Substitutions in a nanobody designed against a Chytriomycetaceae rhodanese domain-containing protein

The target is a rhodanese domain-containing protein from Chytriomycetaceae, with this sequence: MWSSQSAPTLEPEELADWMRDPSKKPNVDYLVVDVRDEDFIGGHISKALNVPSKDFHKDPSSFAAQLAAPKKVVFHCALSQVRGPKAANAYLRDVVAATGSNQQVYVLQGGFTSWQLRYGKDASLTENYDEELWKHNY

The starting nanobody, numbered sequentially rather than by an antibody scheme, is: EVQLVESGGGLVQPGGSLRLSCTASGMDSIRSDLGWYRQAPGNQRELAATISDDGFTYYADSVKGRFTISRDKNTVYLQMNSLKPEDTAVYYCHLDRITPRLFEVDYWGQGTQVTVSS

Predicted starting complex, target first:
Amino acid sequence: MWSSQSAPTLEPEELADWMRDPSKKPNVDYLVVDVRDEDFIGGHISKALNVPSKDFHKDPSSFAAQLAAPKKVVFHCALSQVRGPKAANAYLRDVVAATGSNQQVYVLQGGFTSWQLRYGKDASLTENYDEELWKHNY
Amino acid sequence: EVQLVESGGGLVQPGGSLRLSCTASGMDSIRSDLGWYRQAPGNQRELAATISDDGFTYYADSVKGRFTISRDKNTVYLQMNSLKPEDTAVYYCHLDRITPRLFEVDYWGQGTQVTVSS
Repeated sequence: MWSSQSAPTLEPEELADWMRDPSKKPNVDYLVVDVRDEDFIGGHISKALNVPSKDFHKDPSSFAAQLAAPKKVVFHCALSQVRGPKAANAYLRDVVAATGSNQQVYVLQGGFTSWQLRYGKDASLTENYDEELWKHNY
Repeated sequence: EVQLVESGGGLVQPGGSLRLSCTASGMDSIRSDLGWYRQAPGNQRELAATISDDGFTYYADSVKGRFTISRDKNTVYLQMNSLKPEDTAVYYCHLDRITPRLFEVDYWGQGTQVTVSS
């Protein structure tokens, strides 16, 4: 029925486990791609690359070289309901399938909103966390 | 309070057409994406089409060329042509927005049944 594969979701705990594993290196074993746009505020996952979804959707293939190195690519937005899944699936279709890449592509479940609840205060896992911003919006 | 009101579902023969509509009310957003997801019996809810506030469209491969999404401000339409039995599903209107306070929130409609049957 559906002609293309969909990126599976990844639990925040599993990503945190990868990031805490000294044998796994950012941009070698995994890369987090944060596709938030104007809402890229209040912190981000450590070493994540921000590729605003509005830029990504214009030409996903133009990002192929920039995102090619890691074995696993994890996309997310604030909620991972629309922008994260769209970006991940576009990458699968337009880059991974088109080039025959062996990269694994995931969507981080719950986006940054879920991540910050668990790991916002952990400076090894989250950069530039603004606790006051999240407290007053929840 | 944001509300989504869907209409346009129904029963249609294969090869037929339907037009879904959904009106979002109560919006005060900087950016919004409106779209349609569908859920067939026994399957998970899947994206069919979205349209951003600046007109950028996205379609699942399974509906490209047959479905056309369009938008007039806070009303989104899905024109479904050349319908097949596998398009049978509950179609949900979906709103994803970034509020003026720069937070992403999303909302779902109650769903409208589309049945393609001979």

All structures and outcomes here are computed, not measured, and each effect comes from comparing predicted interfaces.

Variant 1. The substitution p.Glu104Gln lies in the binder's CDR3. Glu104 lies against target Ala78 and Leu79, hydrogen-bonds to their backbone and forms a salt bridge with target Arg83, despite the like charge of target Asp39 nearby. When p.Glu104Gln is introduced into the working design, at this point the starting nanobody, predicted binding declines, and the substitution is set aside. The model cannot place the variant reliably on the target. Glutamine keeps the length of glutamate but lacks its charge, which suggests that the carboxylate matters here.

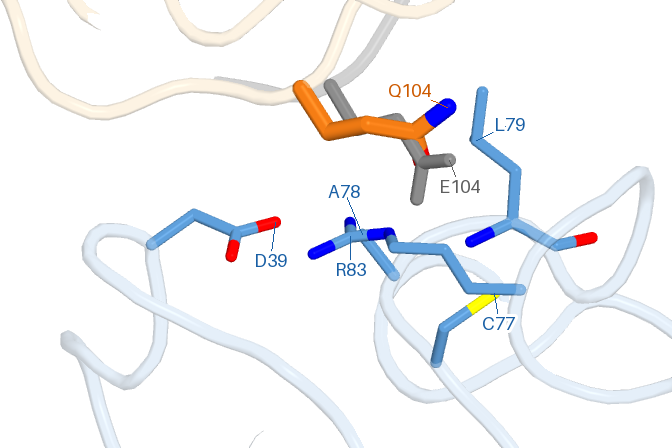
Binder p.Glu104Gln with target Asp39, Cys77, Ala78, Leu79 and Arg83, showing the old side chain in gray, the new one in orange and the target's residues in blue. The close-ups each come from a single predicted structure, whose polar contacts are dashed; the discussion ignores those that don't recur across predictions.

Variant 2. The substitution p.Glu104Asp shortens the same side chain, which reaches the target's Ala78 and Leu79 backbone and Arg83. For the binder in complex with the target, this is predicted to be a strongly affinity-reducing change, and Glu104 stays. No dependable binding geometry emerges. Charge alone is evidently not enough: with one methylene fewer, the carboxylate probably cannot reach both the backbone and the arginine.

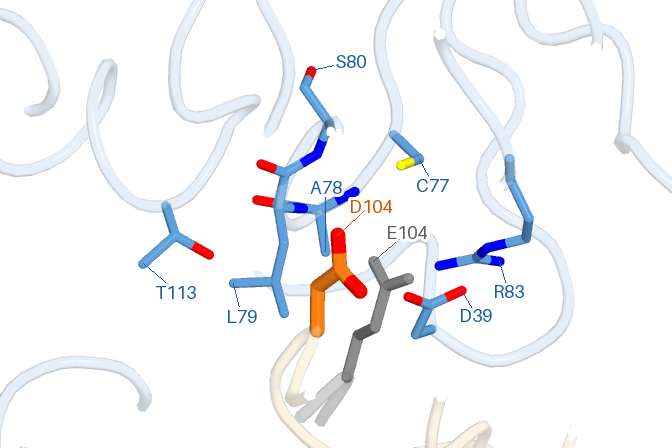
Binder p.Glu104Asp, superimposed on the earlier design's pose, with target Asp39, Cys77, Ala78, Leu79, Ser80, Arg83 and Thr113.

Variant 3. The substitution p.Glu104Lys reverses the charge that pairs with target Arg83 and sits near target Asp39. Computed affinity for the target worsens sharply, and the working design is unchanged. The placement of the binder is again uncertain. Lysine could in principle pair with Asp39, but it would repel Arg83 and cannot accept hydrogen bonds from backbone amides. Together, these variants point to a site that needs both a negative charge and glutamate's reach.

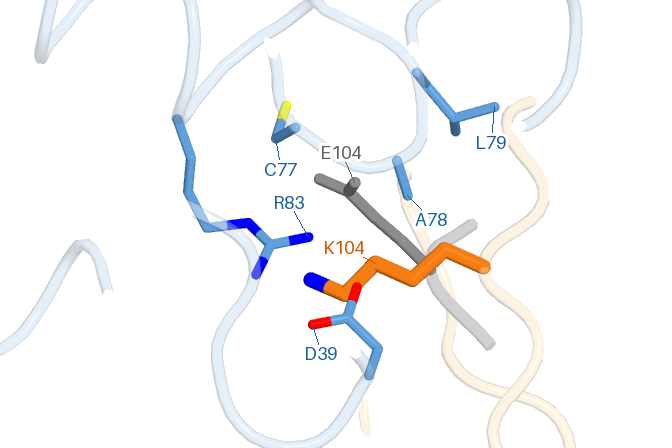
Binder p.Glu104Lys with target Asp39, Cys77, Ala78, Leu79 and Arg83.

Variant 4. The substitution p.Phe103Ile replaces a CDR3 ring that rests against target Leu133, Trp134 and Asn137. After p.Phe103Ile, the binder is predicted to bind much as before, and Phe103 is retained. Isoleucine touches only Leu133. Hydrophobic contact with that leucine may be all this position needs, with the ring's wider coverage adding little.

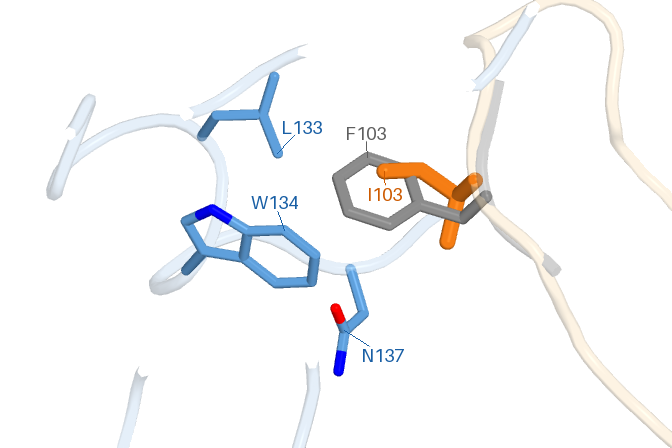
Binder p.Phe103Ile with target Leu133, Trp134 and Asn137.

Variant 5. The substitution p.Asp96Tyr changes a CDR3 residue that sits against target Val82. In the model, it renders the binder far less sticky toward the target, and it is not kept. The complex has no well-defined arrangement, so the cause can only be inferred. A bulky ring may crowd the interface, and the change also removes a small, charged group that may help to organize CDR3.

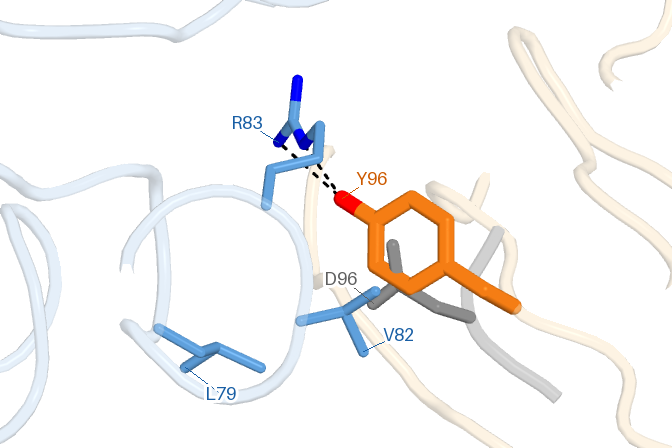
Binder p.Asp96Tyr with target Leu79, Val82 and Arg83.

Variant 6. The substitution p.Leu102Ile alters the CDR3 side chain that nestles against target Glu38 and Ile41. When it is introduced into the working design, predicted binding declines steeply, so Leu102 remains. The model finds no convincing way to dock this variant. The two residues are isomers of similar hydrophobicity, which makes shape the likely issue. Isoleucine branches next to the backbone, and this may spoil either the fit or the conformation of the loop.

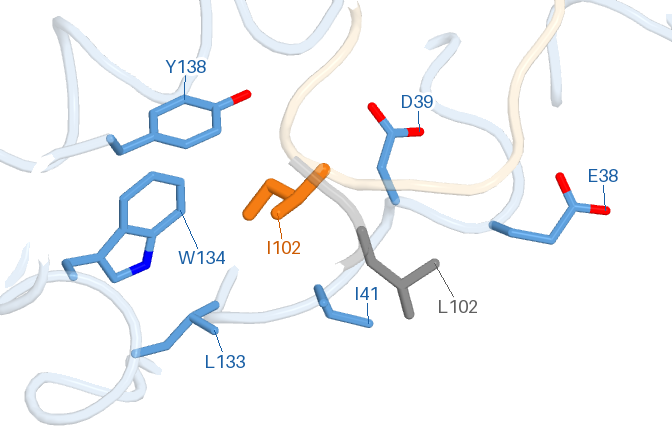
Binder p.Leu102Ile with target Glu38, Asp39, Ile41, Leu133, Trp134 and Tyr138.

Variant 7. The substitution p.Arg31Gly removes a CDR1 side chain that forms a salt bridge with target Asp37. For the modelled complex, this is an affinity-neutral change, and the working design keeps Arg31. Glycine makes no lasting contact with the target, so the salt bridge appears dispensable. Ion pairs often yield little net benefit, because both partners must give up favorable interactions with water.

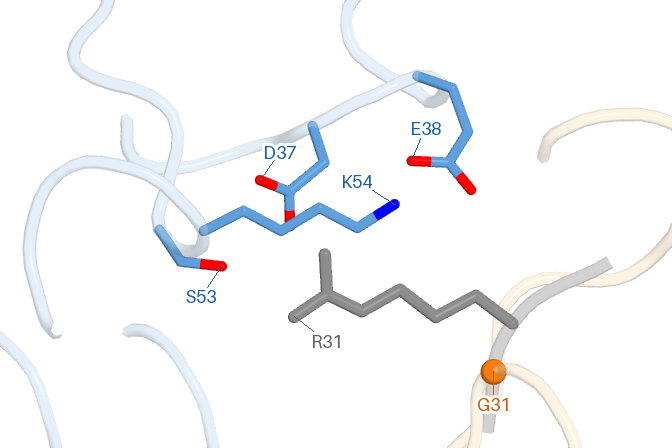
Binder p.Arg31Gly with target Asp37, Glu38, Ser53 and Lys54.

Variant 8. The substitution p.Arg101Gly removes the CDR3 side chain of a residue that hydrogen-bonds to target Asn137. Predicted affinity for the target is maintained, and the substitution is not adopted. Glycine does not engage the target, and the contact between binder framework Ser62 and target Trp2 also disappears. Neither interaction seems to bear much load. For a flexible arginine, the cost of being held still may offset the value of a hydrogen bond.

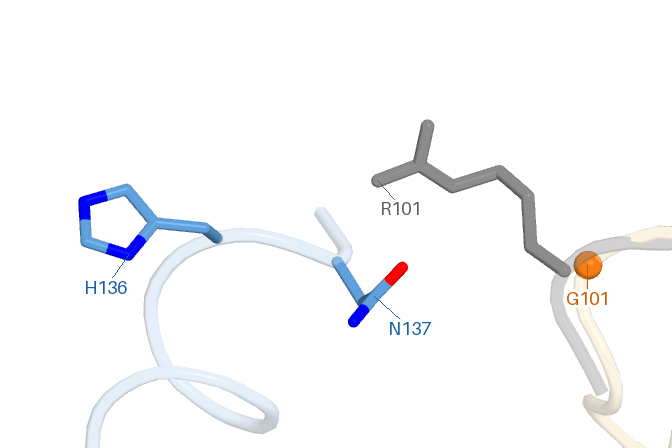
Binder p.Arg101Gly with target His136 and Asn137.

Variant 9. The substitution p.Ser52Asp lies in CDR2, where the serine has no consistent contact with the target. After p.Ser52Asp, the binder is predicted to bind more tightly, and this variant becomes the working design. Asp52 only grazes target His57. A polar side chain that extends farther than serine may suit this edge of the interface, but so faint a contact does not fully explain the gain.

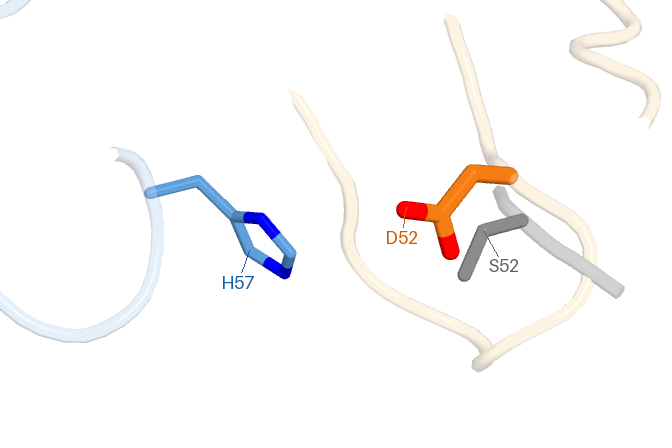
Binder p.Ser52Asp with target His57.

Variant 10. The substitution p.Tyr59Lys changes a CDR2 residue that just brushes target Arg93. It leaves the modelled binder no more or less sticky toward the target, and Tyr59 stays. Lysine makes similarly marginal contact with Arg93. Since an aromatic ring and a positive charge serve about equally, the side chain probably lies outside the functional part of the interface.

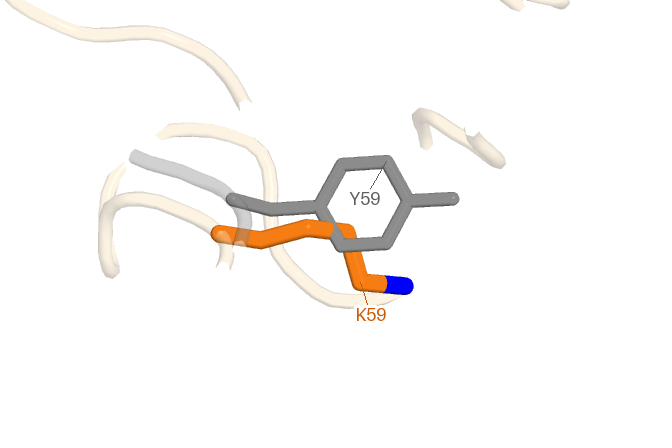
Binder p.Tyr59Lys, with no target residue near enough to be drawn.

Variant 11. The substitution p.Asp106Leu lies toward the end of CDR3, where the aspartate abuts target Leu79. When it is introduced into the working design, predicted binding improves, and it is carried forward alongside Asp52. Leu106 rests against target Gln81. Elsewhere, binder Leu47 gains contact with target Lys86, binder Thr50 hydrogen-bonds to that lysine, and binder His94 meets target Val82 as binder Asp33 loses touch with it. Leucine probably suits this uncharged stretch of target loop better than a carboxylate, which is costly to shield from water. The wider changes suggest that a small resettling of the binder also contributes.

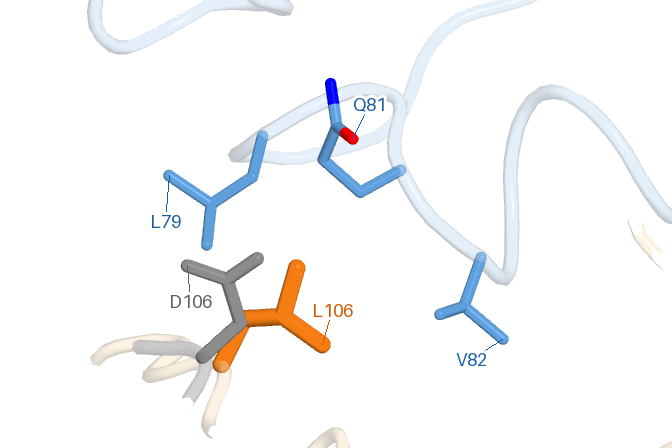
Binder p.Asp106Leu with target Leu79, Gln81 and Val82.

Variant 12. The substitution p.Arg97Ile replaces a CDR3 residue that makes no persistent contact with the target. For the binder in complex with the target, this is predicted to be an affinity-enhancing change, and it joins Asp52 and Leu106 in the working design. Ile97 does not engage the target either. Binder Arg31 loses its close packing with target Asp37, and binder Asp96 loses a salt bridge it had been making with target Arg83. The contacts therefore do not explain the improvement. An indirect effect on the shape or charge of CDR3 is possible.

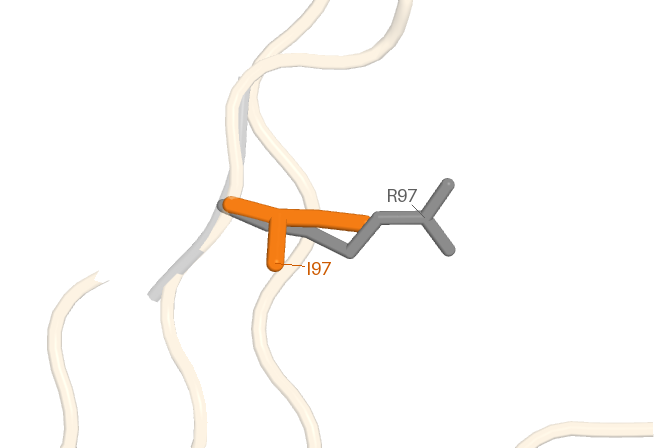
Binder p.Arg97Ile, with no target residue near enough to be drawn.

Variant 13. The substitution p.Asp52Gln returns to the CDR2 position that lightly touches target His57. Computed affinity for the target is maintained, and Asp52 stays in place. Gln52 hydrogen-bonds to target Lys86, and binder Arg31 regains its packing with target Asp37, while binder Phe56 loses contact with target Lys58. These changes may offset one another. Because neutral glutamine does about as well as aspartate, the earlier gain over serine is unlikely to depend on negative charge.

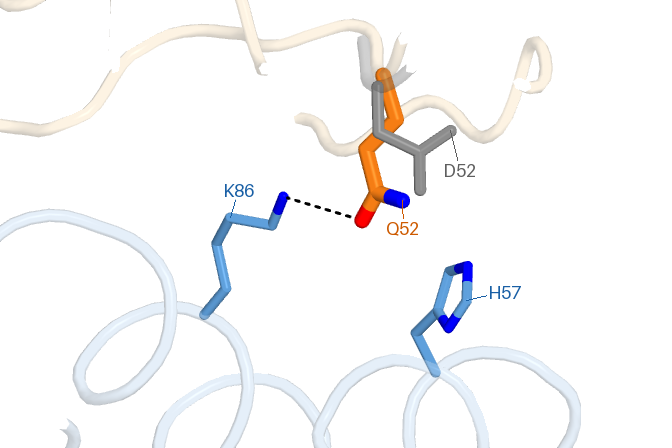
Binder p.Asp52Gln with target His57 and Lys86.

Variant 14. The substitution p.Arg31His revisits the CDR1 arginine, which now pairs with target Asp37 while also lying against the like-charged target Arg83. After p.Arg31His, the binder is expected to bind as before, and the working design is unchanged. His31 hydrogen-bonds to target Glu38 and touches both that residue and target Lys54. Target Tyr138 also picks up contact with binder Phe103 and a backbone hydrogen bond from its encounter with binder Glu104. As the glycine variant suggested, position 31 seems tolerant, and exchanging one set of polar partners for another brings no clear benefit.

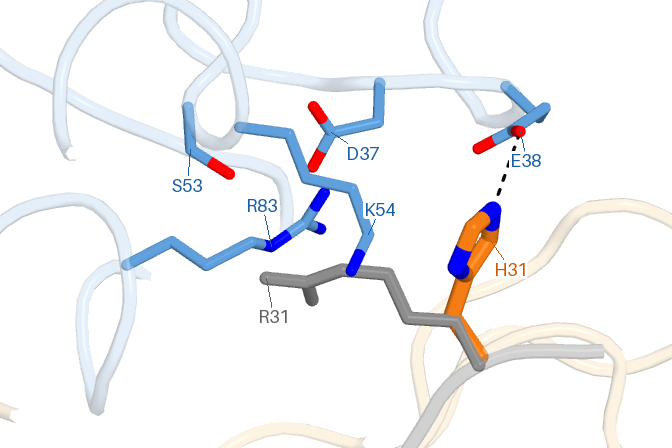
Binder p.Arg31His with target Asp37, Glu38, Ser53, Lys54 and Arg83.

Variant 15. The substitution p.Asp96Leu places a hydrophobic side chain where the CDR3 aspartate meets target Val82. In the model, it renders the binder less sticky toward the target, so Asp96 is kept. Leucine still touches Val82, but binder His94 no longer does. Both tyrosine and leucine are larger than aspartate and uncharged, and both fare worse. The position may need compactness, negative charge near target Arg83, or both.

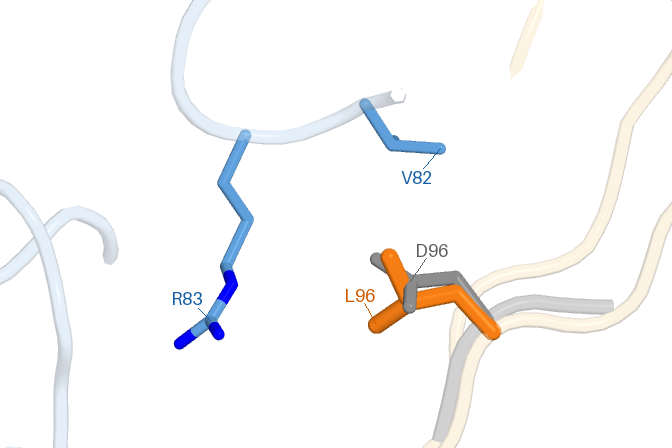
Binder p.Asp96Leu with target Val82 and Arg83.

Variant 16. The substitution p.Phe56Leu changes a CDR2 ring that lies against target His57 and Lys58. When it is introduced into the working design, predicted binding holds steady, and Phe56 is retained. Leucine keeps the contact with His57 but not with Lys58, while binder Phe103 gains contact with target Tyr138. A moderately large hydrophobic group seems sufficient here, aromatic or not.

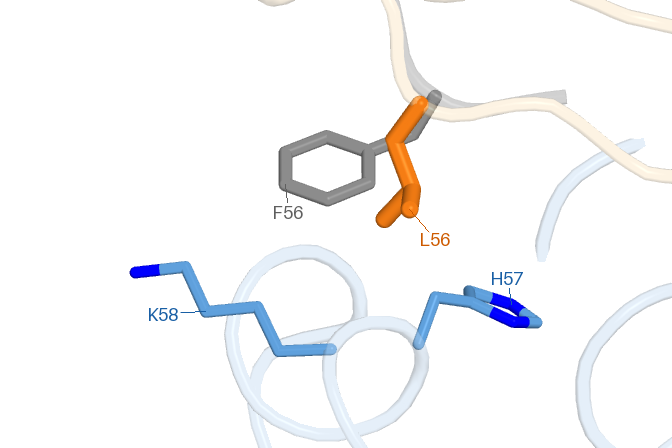
Binder p.Phe56Leu with target His57 and Lys58.

The best design overall is p.Ser52Asp + p.Asp106Leu + p.Arg97Ile. It is predicted to bind far better than the starting nanobody, and its interface is modelled with confidence. Its sequence is: EVQLVESGGGLVQPGGSLRLSCTASGMDSIRSDLGWYRQAPGNQRELAATIDDDGFTYYADSVKGRFTISRDKNTVYLQMNSLKPEDTAVYYCHLDIITPRLFEVLYWGQGTQVTVSS

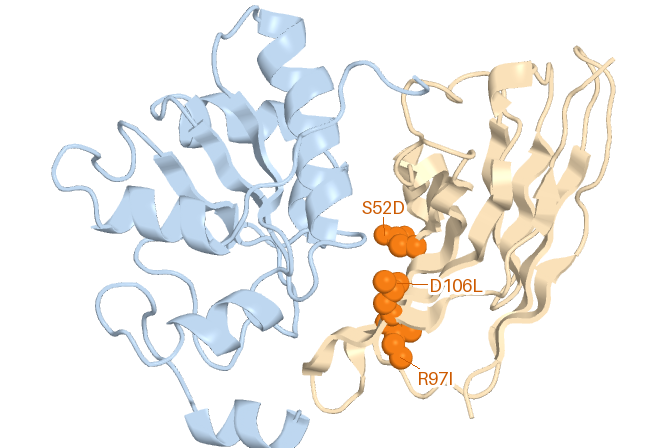
The whole final complex, with the target in pale blue, the binder in pale orange and the side chains that differ from the start as orange spheres.

Against this target, the predictions favor a precisely fitted CDR3. Binder position 104 calls for glutamate, which reaches both the target's Ala78 and Leu79 backbone and Arg83. Position 102 favors leucine against target Glu38 and Ile41, and position 96 favors aspartate beside target Val82. The changes to avoid are neutralizing, shortening or reversing the charge of Glu104, moving the branch of Leu102, and putting a larger, uncharged residue at 96.

Around that core, the predictions favor leucine at binder position 106, next to target Gln81, and a polar residue longer than serine at 52. They also prefer isoleucine to arginine at 97, although no direct contact accounts for this. Binder Asp33, Leu47, Thr50 and Tyr58 gather around target Lys86 in the final model, but their individual importance is untested. Binder positions 56 and 103 accept aliphatic side chains in place of rings, and positions 31, 59 and 101 tolerate the substitutions tried, even where a salt bridge or hydrogen bond is lost.